The surface this binder covers, on a PEP-utilizing family enzyme from Actinomycetes, is built around an exposed strand edge. On one side lie loops and short stretches of helix, and on the other lie further strands and the two ends of the chain.

The target sequence is: MPDKPIATGVACSKGIATGPVRLVRGVADFAAVRPGDVIVCRTTDPSWTVLFGLAAAVVTETGGILCHAAIVAREYGIPAVVAAEGAMAALENHRTVSVDGTRGRVYAALGFDGKA

The starting minibinder, 89 residues long, is: DSIIINFPFEGINFSLEYEDGKLKIKYRNVGEKKWEEVSESEVSKEDLELLRRIYREGVKTPSVNTDKMPERMRNRLRRFIEFLKRRSQ

The predicted pose of the binder on its target:
């Protein structure tokens, strides 16, 4: 069982979502974002709003419950964890992660087991 | 415990949550902000069982990676998307 999160922060937009890790450092990375990515970044601003319609979830290293990422994630109804200090480094070696925005935790994804 | 399972699939974002013992099914096109909702009574038994299975797996191992989903399940989900498209037109 995946009991141990690989990153933790402030729970700011509830739900659980899984997707490929997409590190986004600035606008130069926006073109690489695909639908269903988990966006992992240091912070966001209003120019990043277009990504929230694509993302399965958002994880930021800074911010709080009233930061831009938190507000927009709640508006888009996607899970988000903010103030997850060190998240970019912690998640960069994981291809796929699960974001638990209800509890403020990020887990390594185990994949769908495919029971028939 | 109100757990919401969000997952994208082929241009659609899905959001699943149990509310009062019934599966609350929401969807939207990728890039859109507003969620549409469909009730259990509008969904075939086959599609409802698919969505319930996806929910249970997401809660159990906090992971719904549609790329890892068995092909037969992905095909069924594609048919559900076609139902949603016809429902809206």
């Amino acid at each position: 069982m995946p009991d141990k999160p690989i990153a933790t922060g402030v729970a700011c937009s509830k739900g659980i979502a899984t997707g490929p890790v997409r590190l986004v450092r600035g606008v130069a990375d926006f073109a690489a974002v695909r639908p269903g990515d988990v966006i992992v970044c240091r912070t966001t601003d209003p120019s990043w709003t277009v990504l929230f319609g694509l993302a399965a979830a958002v994880v930021t290293e800074t911010g709080g419950i009233l930061c831009h990422a938190a507000i927009v994630a709640r508006e888009y109804g996607i899970p988000a964890v903010v103030a997850a200090e060190g998240a970019m480094a912690a998640l960069e070696n994981h291809r796929t992660v699960s974001v638990d925005g209800t509890r403020g935790r990020v887990y390594a994804a185990l994949g769908f087991d495919g029971k028939a | 415990d109100s757990i919401i399972i969000n997952f994208p699939f082929e241009g659609i974002n899905f959001s699943l949550e149990y509310e009062d013992g019934k599966l609350k099914i929401k969807y939207r096109n990728v890039g859109e902000k507003k969620w549409e909702e469909v009730s259990e009574s509008e969904v075939s038994k086959e599609d409802l069982e698919l969505l319930r299975r996806i929910y249970r797996e997401g809660v159990k191992t906090p992971s719904v990676n549609t790329d890892k989903m068995p092909e037969r399940m992905r095909n069924r989900l594609r048919r559900f998307i076609e139902f949603l498209k016809r429902r809206s037109q």

All structures and effects on binding here are computed, not measured.

At the start, the binder's first strand pairs with the backbone of target Ile16. Its loop from Val30 to Trp35 lies against target Leu54, Glu75 and Tyr76, while the stretch after its first helix reaches target Tyr107 and Phe112. Each candidate is made from the working design, the best so far, and compared with it.

The first candidate swaps Asn13 to His, Pro62 to Tyr and Ser63 to Asp. Asn13, on the second strand, grazes target Gly53. In the loop after the first helix, Pro62 rests on target Pro2, Ile16 and Tyr107, and Ser63 sits loosely by target Thr18 and Leu110. Together the swaps are predicted to strengthen binding greatly, and all three enter the working design. Tyr62 keeps the proline's contacts, including a backbone hydrogen bond to target Ser98, adds packing against target Met1 and Asp100, and hydrogen bonds to target Arg103. His13 and Asp63 touch only lightly, so the tyrosine, with its broad ring and polar tip, is the likeliest contributor, though it is not tested alone.

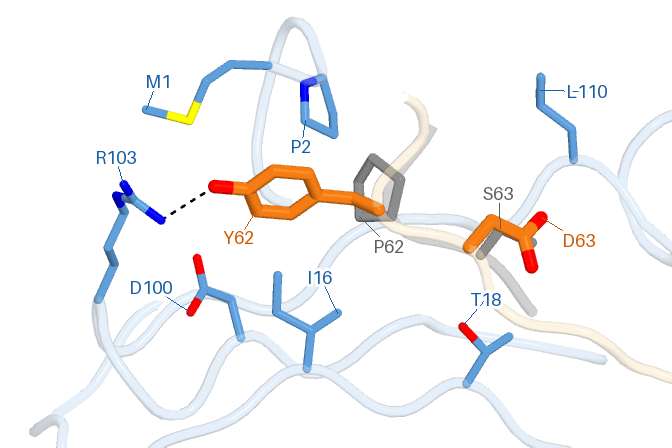
Pro62 to Tyr and Ser63 to Asp near target Met1, Ile16 and Arg103, with old side chains gray, new ones orange and target residues blue. These views use one predicted model apiece and draw its polar contacts as dashes; the text counts only contacts that most of the models share.

Next come His13 to Gln and Arg28 to Lys. His13 brushes the target around Gly53 to Ala55, and Arg28, on the third strand, lies against target Tyr76 and hydrogen bonds to its backbone. The pair is predicted to weaken binding and is dropped. Gln13 gains a bond to the backbone of target Ala55, while Lys28 keeps the arginine's bond but not its packing. This candidate cannot tell us which swap is responsible.

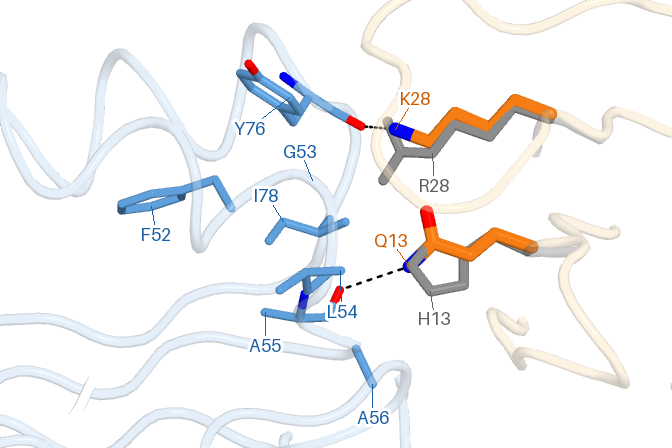
His13 to Gln and Arg28 to Lys, with target Gly53, Ala55 and Tyr76.

Another candidate combines Ile4 to Leu, Gly31 to Ile and Asp63 to Arg. Ile4 covers target Lys14 and Gly15 and pairs with target Ile16, Gly31 shares a backbone hydrogen bond with target Gly53, and Asp63 makes only glancing contact. The combination is predicted to be very harmful. No reliable placement of the binder emerges, so there are no new contacts to read. A bulky residue might crowd the glycine's close approach, but any of the three could be at fault.

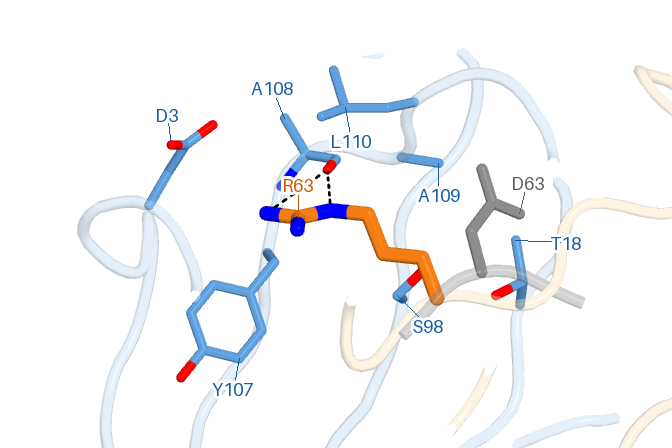
Asp63 to Arg, with target Thr18, Ser98 and Leu110.

Ile4 to Val, on its own, shortens the first-strand side chain that covers target Lys14 and Gly15. It is predicted to weaken binding sharply. Valine preserves the strand pairing and the contact with target Lys14 but no longer covers Gly15, which suggests that the pairing needs snug side-chain packing beside it.

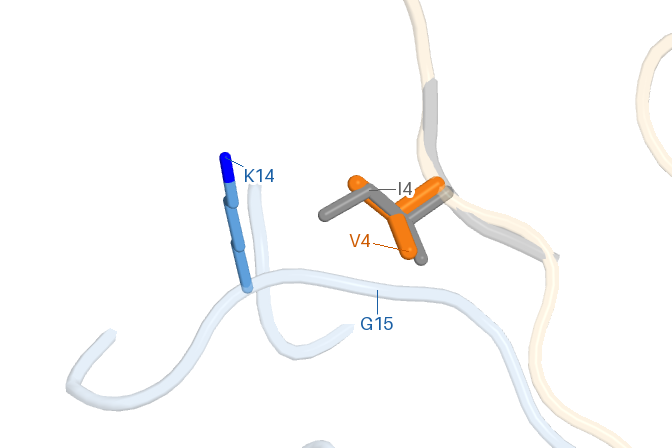
Ile4 to Val beside target Lys14 and Gly15.

His13 to Gln is then joined by Val30 to Ile and Lys68 to Leu. His13 is in light contact, Val30 sits on target Pro35 and Leu54, and the loop residue Lys68 skims target Leu110 and Gly111. The set is predicted to be very harmful. Ile30 keeps the valine's partners and Leu68 settles against the lysine's, but the first strand shifts, and binder Asn6 loses its backbone pairing with target Ile16. That slip may outweigh the added packing.

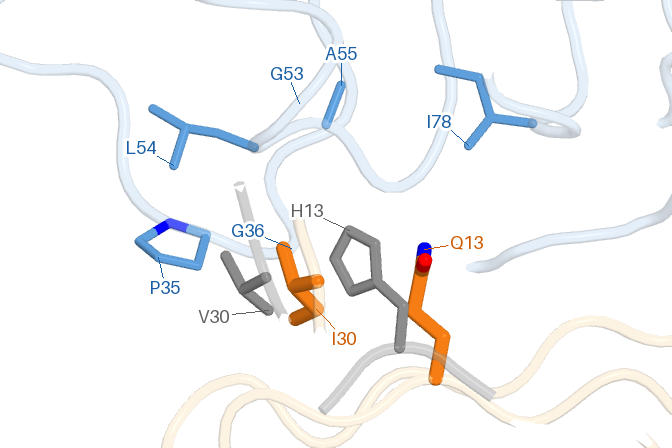
Val30 to Ile and His13 to Gln, with target Pro35, Leu54 and Ala55.

Lys68 to Ile changes only the residue skimming target Leu110 and Gly111. This swap is predicted to weaken binding greatly. The isoleucine just grazes target Gly111 and Phe112, and so small a change in contacts does not explain the loss.

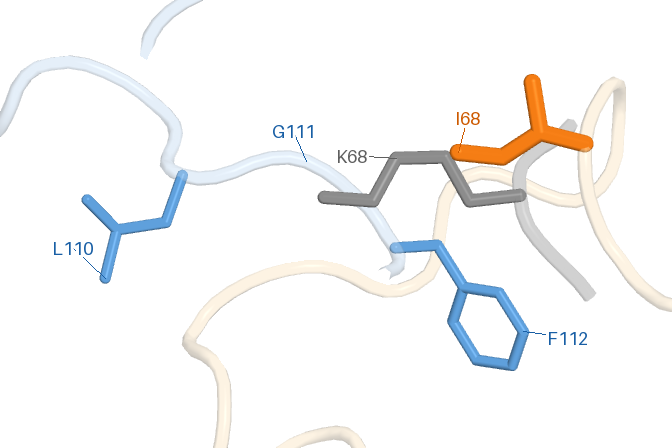
Lys68 to Ile near target Leu110, Gly111 and Phe112.

In the binder's sheet, Pro8 to Phe comes with Ile12 to Tyr. Pro8 touches target Gly36, and Ile12 has no lasting contact. The pair is predicted to be helpful, and both swaps are carried forward. Phe8 spreads over target Pro35, Gly36, Leu54, Ala55 and Ala56, a largely nonpolar patch that suits an aromatic ring. Tyr12 stays off the target, although an effect through the binder's own fold cannot be excluded.

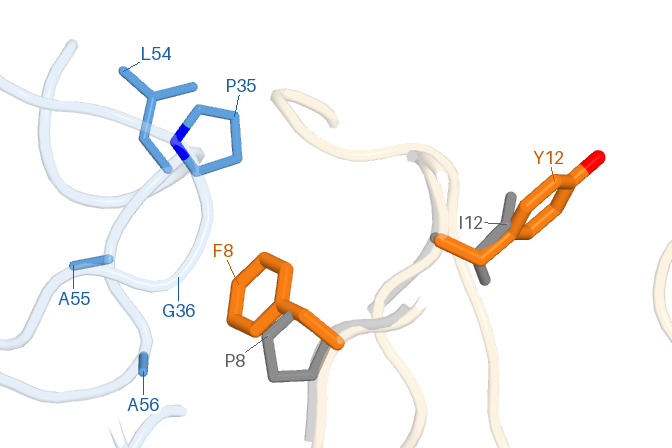
Pro8 to Phe and Ile12 to Tyr, with target Pro35, Gly36 and Leu54.

Tyr62 to Pro and Asp63 to Ser restore the starting residues at these loop positions. Tyr62 spans target Met1, Pro2, Ile16, Asp100 and Tyr107, while Asp63 is scarcely engaged. The reversal is predicted to weaken binding severely. Ser63 gains a bond to the backbone of target Leu110, but Pro62 misses target Met1 and Asp100, and binder Lys60 loses its backbone bond to that methionine. The tyrosine probably helps hold the target's N-terminus in place.

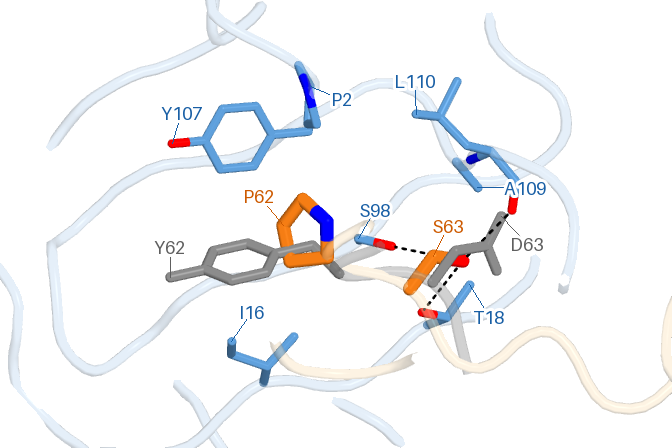
Tyr62 to Pro and Asp63 to Ser, with target Ile16, Tyr107 and Leu110.

Glu57 to Asp shortens a residue of the first helix that has no stable contact in the working design. It is predicted to be harmless but brings no gain, so glutamate stays. The aspartate keeps the charge and likewise remains off the target.

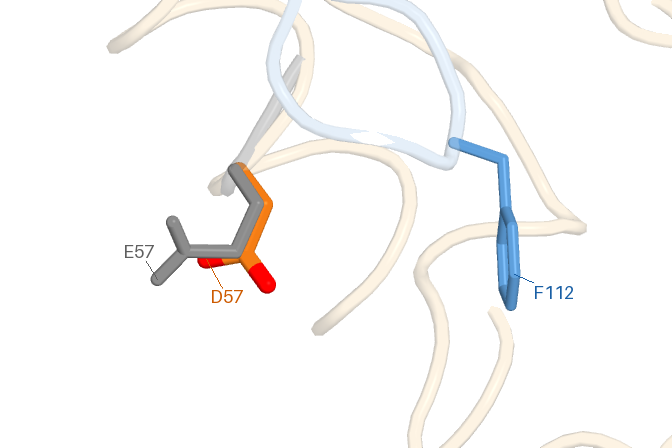
Glu57 to Asp, with target Phe112.

The next candidate carries Phe8 to Lys, Glu57 to Met and Lys60 to Gln. Phe8 covers its nonpolar patch, Glu57 is free, and Lys60 bonds through its backbone to target Met1. These swaps are predicted to be harmful. Met57 and Gln60 behave like the residues they replace, whereas Lys8 holds only target Pro35 and Gly36. Putting a flexible, charged chain on that patch is the most plausible cost.

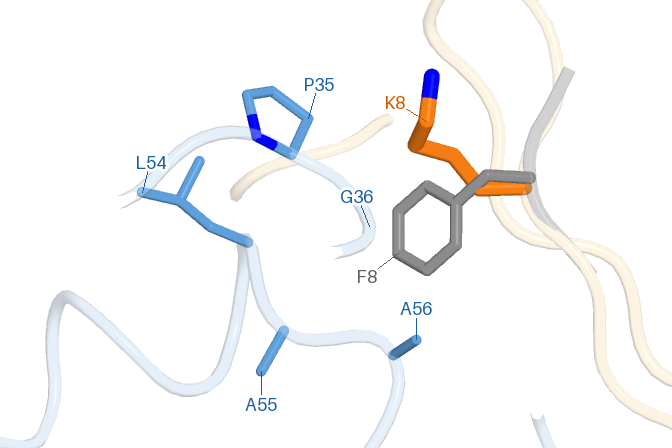
Phe8 to Lys near target Pro35, Gly36 and Leu54.

Val30 to Met, Glu32 to Thr and Asp63 to Leu all fall in loops. Val30 rests on target Pro35 and Leu54, Glu32 brushes target Gly53 and Tyr76, and Asp63 lies loosely by target Thr18 and Leu110. The candidate is predicted to weaken binding greatly. Met30 keeps the same partners and Leu63 packs against target Thr18, Leu110 and Phe112. However, binder Phe8 loses part of its patch, and binder Asn6 trades its bond to target Gly77 for other contacts. The new packing may come at the price of a poorer fit elsewhere.

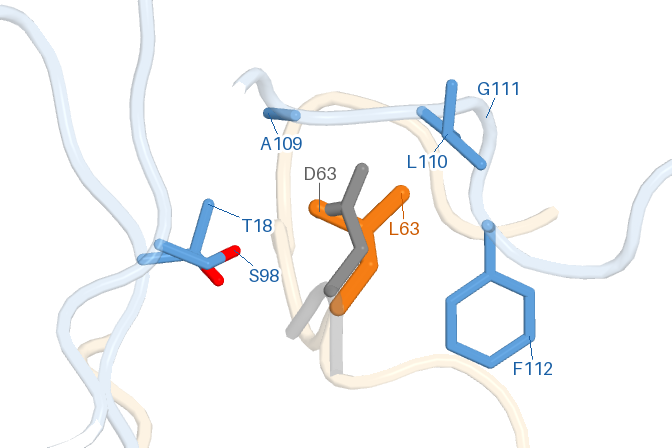
Asp63 to Leu among target Thr18, Leu110 and Phe112.

In the first helix, Ile54 to Asp is paired with Thr61 to Tyr. Ile54 has no steady partner on the target, and Thr61 just reaches target Pro2. The pair is predicted to be very harmful. Tyr61 only grazes target Phe112, and the backbone bonds from binder Lys60 and Val64 to target Met1 and Thr18 disappear. Either a charge at a hydrophobic helix position or the larger ring could displace the adjoining loop.

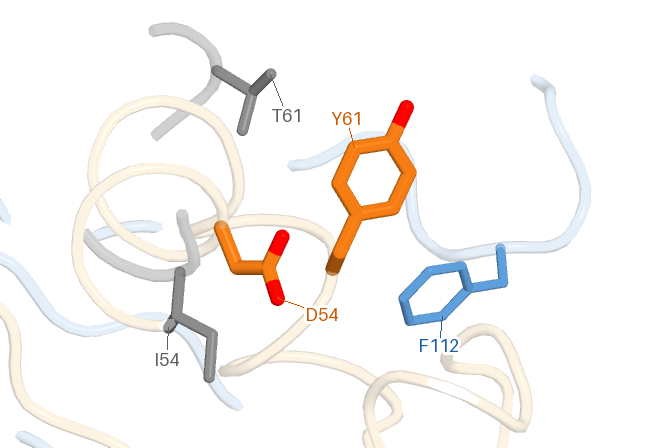
Thr61 to Tyr and Ile54 to Asp, with target Phe112 and the old binder overlaid on the new pose.

Asn29 to Ser alters a third-strand residue with no persistent target contact. It is predicted to strengthen binding and joins the working design. Serine makes no such contact either, so direct interactions do not explain the gain. It may influence how the following loop sits.

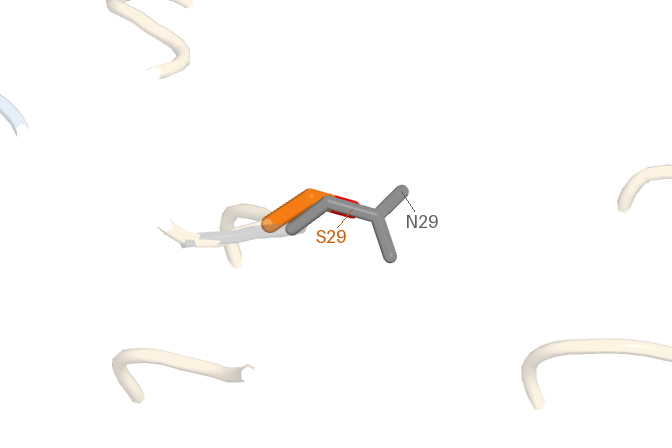
Asn29 to Ser, with no target residue close enough to draw.

Then come Lys33 to Ile, Trp35 to Tyr and Asp63 to Tyr. Lys33 forms a salt bridge with target Glu75, and Trp35 bonds to the backbone of target Tyr76. In the current working design, Asp63 hydrogen bonds to the backbone of target Leu110 and Gly111. The three swaps are predicted to weaken binding sharply. Ile33 keeps the packing without the salt bridge, Tyr35 bonds to target Gly77 instead, and Tyr63 packs but loses the aspartate's bonds. Packing seems a poor substitute for these polar interactions, though their separate worth is unknown.

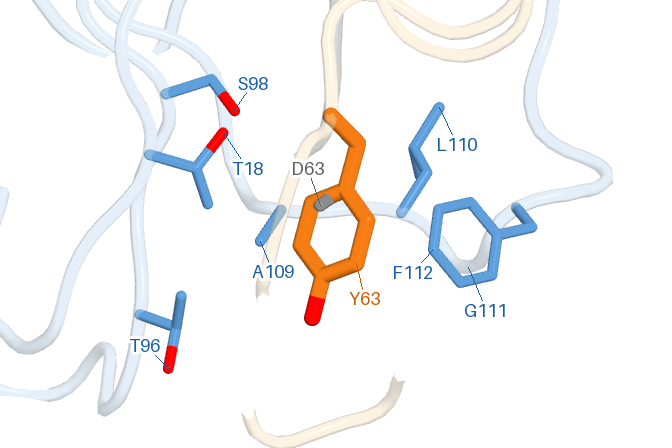
Asp63 to Tyr, with target Thr18, Ala109, Leu110 and Gly111.

Arg28 to Lys now appears alone, at a stage when the arginine bonds to the backbone of target Gly53. The swap is predicted to be helpful and is kept. Lys28 bonds to the backbone of target Tyr76, and binder Trp35 gains packing against target Gly77, so the shorter cation may fit this corner better. That casts suspicion on Gln13 in the earlier pairing, although the surrounding design has since changed.

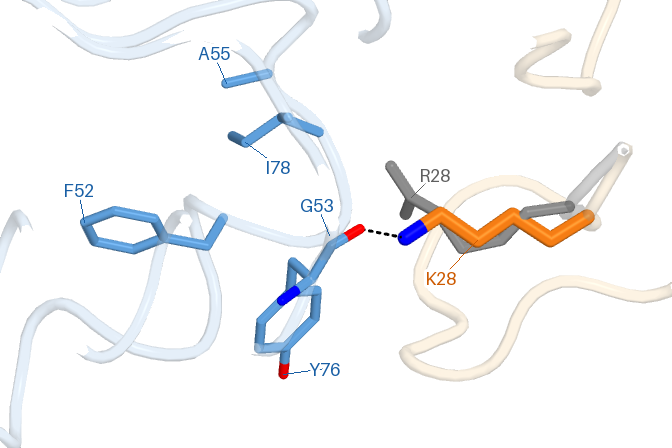
Arg28 to Lys, with target Gly53 and Tyr76.

Lys28 to Met, Glu32 to Gln and Tyr62 to Met follow. Lys28 holds the backbone of target Tyr76, Glu32 lightly touches the same region, and Tyr62 fills its site by the target's N-terminus. This candidate is predicted to be very harmful. Met28 cannot donate the lysine's hydrogen bond, Gln32 loses touch, and Met62 misses target Met1. Binder Gly31 also loses its bond to target Gly53, so both flanks of the interface probably suffer.

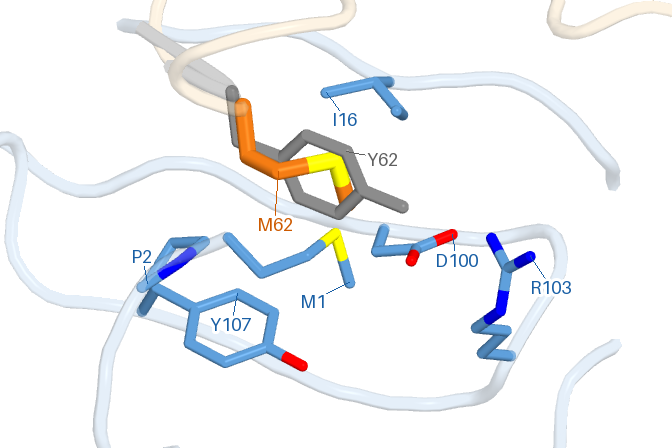
Tyr62 to Met, with target Met1, Pro2, Asp100 and Tyr107.

Glu32 to Met is combined with Val64 to Ser. Glu32 skims target Gly53 and Tyr76, and the loop residue Val64 bonds through its backbone to target Thr18. The pair is predicted to leave binding about unchanged and is not adopted. Met32 stays peripheral, while Ser64 keeps the bond and adds one to the backbone of target Thr18. The new bond may do little more than replace one to water.

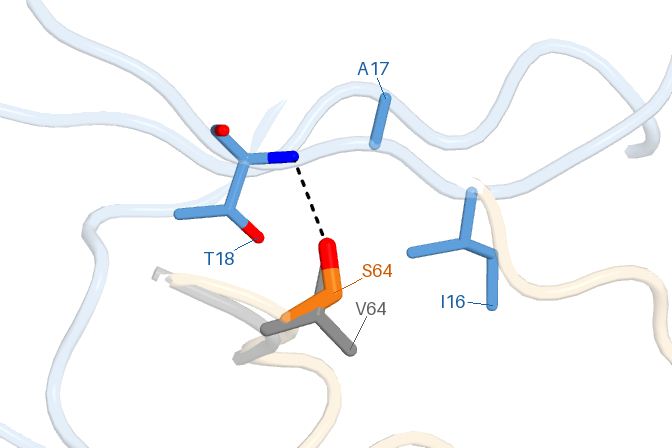
Val64 to Ser beside target Ile16, Ala17 and Thr18.

Another candidate has Trp35 to Arg, Tyr62 to Leu and Asp63 to Ser. Trp35 engages target Tyr76 and Gly77, Tyr62 occupies its broad site, and Asp63 bonds to target Leu110 and Gly111. Together they are predicted to weaken binding greatly. Arg35 merely brushes target Gly77, Leu62 packs only against target Pro2 and Tyr107, and Ser63 retains just the bond to target Leu110. Every position gives up something, so the cost may well be shared.

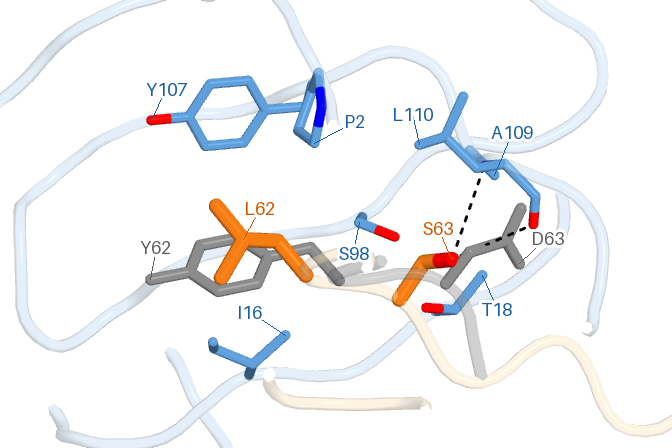
Tyr62 to Leu and Asp63 to Ser, with target Pro2, Tyr107 and Leu110.

Pro70 to Ile replaces a loop residue that rests on target Phe112. It is predicted to be harmful. Ile70 makes no lasting contact, and binder Glu57, which by now also touches that phenylalanine, lets go of it. Proline's rigid ring probably supplies both a packing surface and the shape of the loop.

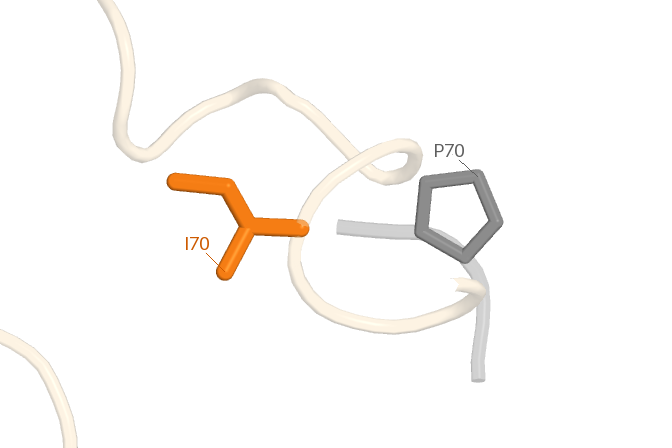
Pro70 to Ile, with the old binder overlaid on the new pose and no target residue near enough to draw.

The best design overall is the one produced by the lone Arg28 to Lys swap. It also carries Pro8 to Phe, Ile12 to Tyr, Asn13 to His, Asn29 to Ser, Pro62 to Tyr and Ser63 to Asp. Its interface is modelled with confidence, and it is predicted to bind far more strongly than the starting design.

Its sequence is: DSIIINFFFEGYHFSLEYEDGKLKIKYKSVGEKKWEEVSESEVSKEDLELLRRIYREGVKTYDVNTDKMPERMRNRLRRFIEFLKRRSQ

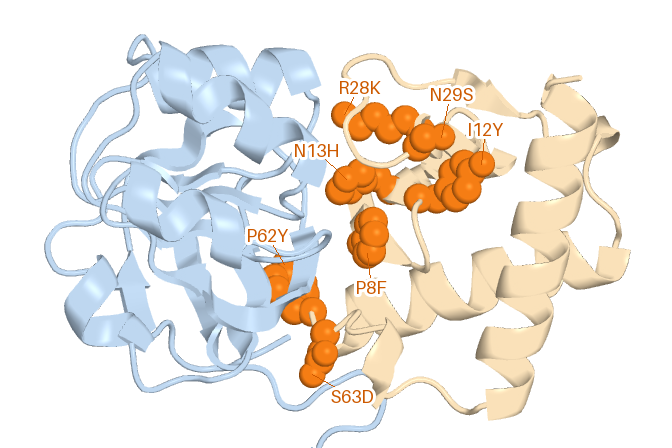
The whole final complex, with the target pale blue, the binder pale orange and side chains that differ from the start as orange spheres.

Against this target, the predictions favor a binder strand paired with target Ile16 through positions 4 and 6, with isoleucine at 4 to cover the neighboring surface. They favor an aromatic ring on each side of it: Phe8 against target Pro35 and Gly36, and Tyr62 among target Met1, Pro2, Ile16, Asp100 and Tyr107. Every candidate that replaces either ring fares worse, though always in company with other swaps.

Around that center, the favored binder uses polar side chains to meet exposed target backbone, with Lys28 and Trp35 at target Tyr76 and Asp63 at target Leu110 and Gly111, while Lys33 pairs with target Glu75. It keeps Val30 and Gly31 close to the target, has serine at 29, and retains Lys68 and Pro70 by target Phe112. Binder positions 32, 57 and 64 appear to tolerate some change. The predictions argue against trimming Ile4, replacing Pro70 with isoleucine, and exchanging the polar residues at 28, 33, 63 or 68 for hydrophobic bulk, even where that adds local packing.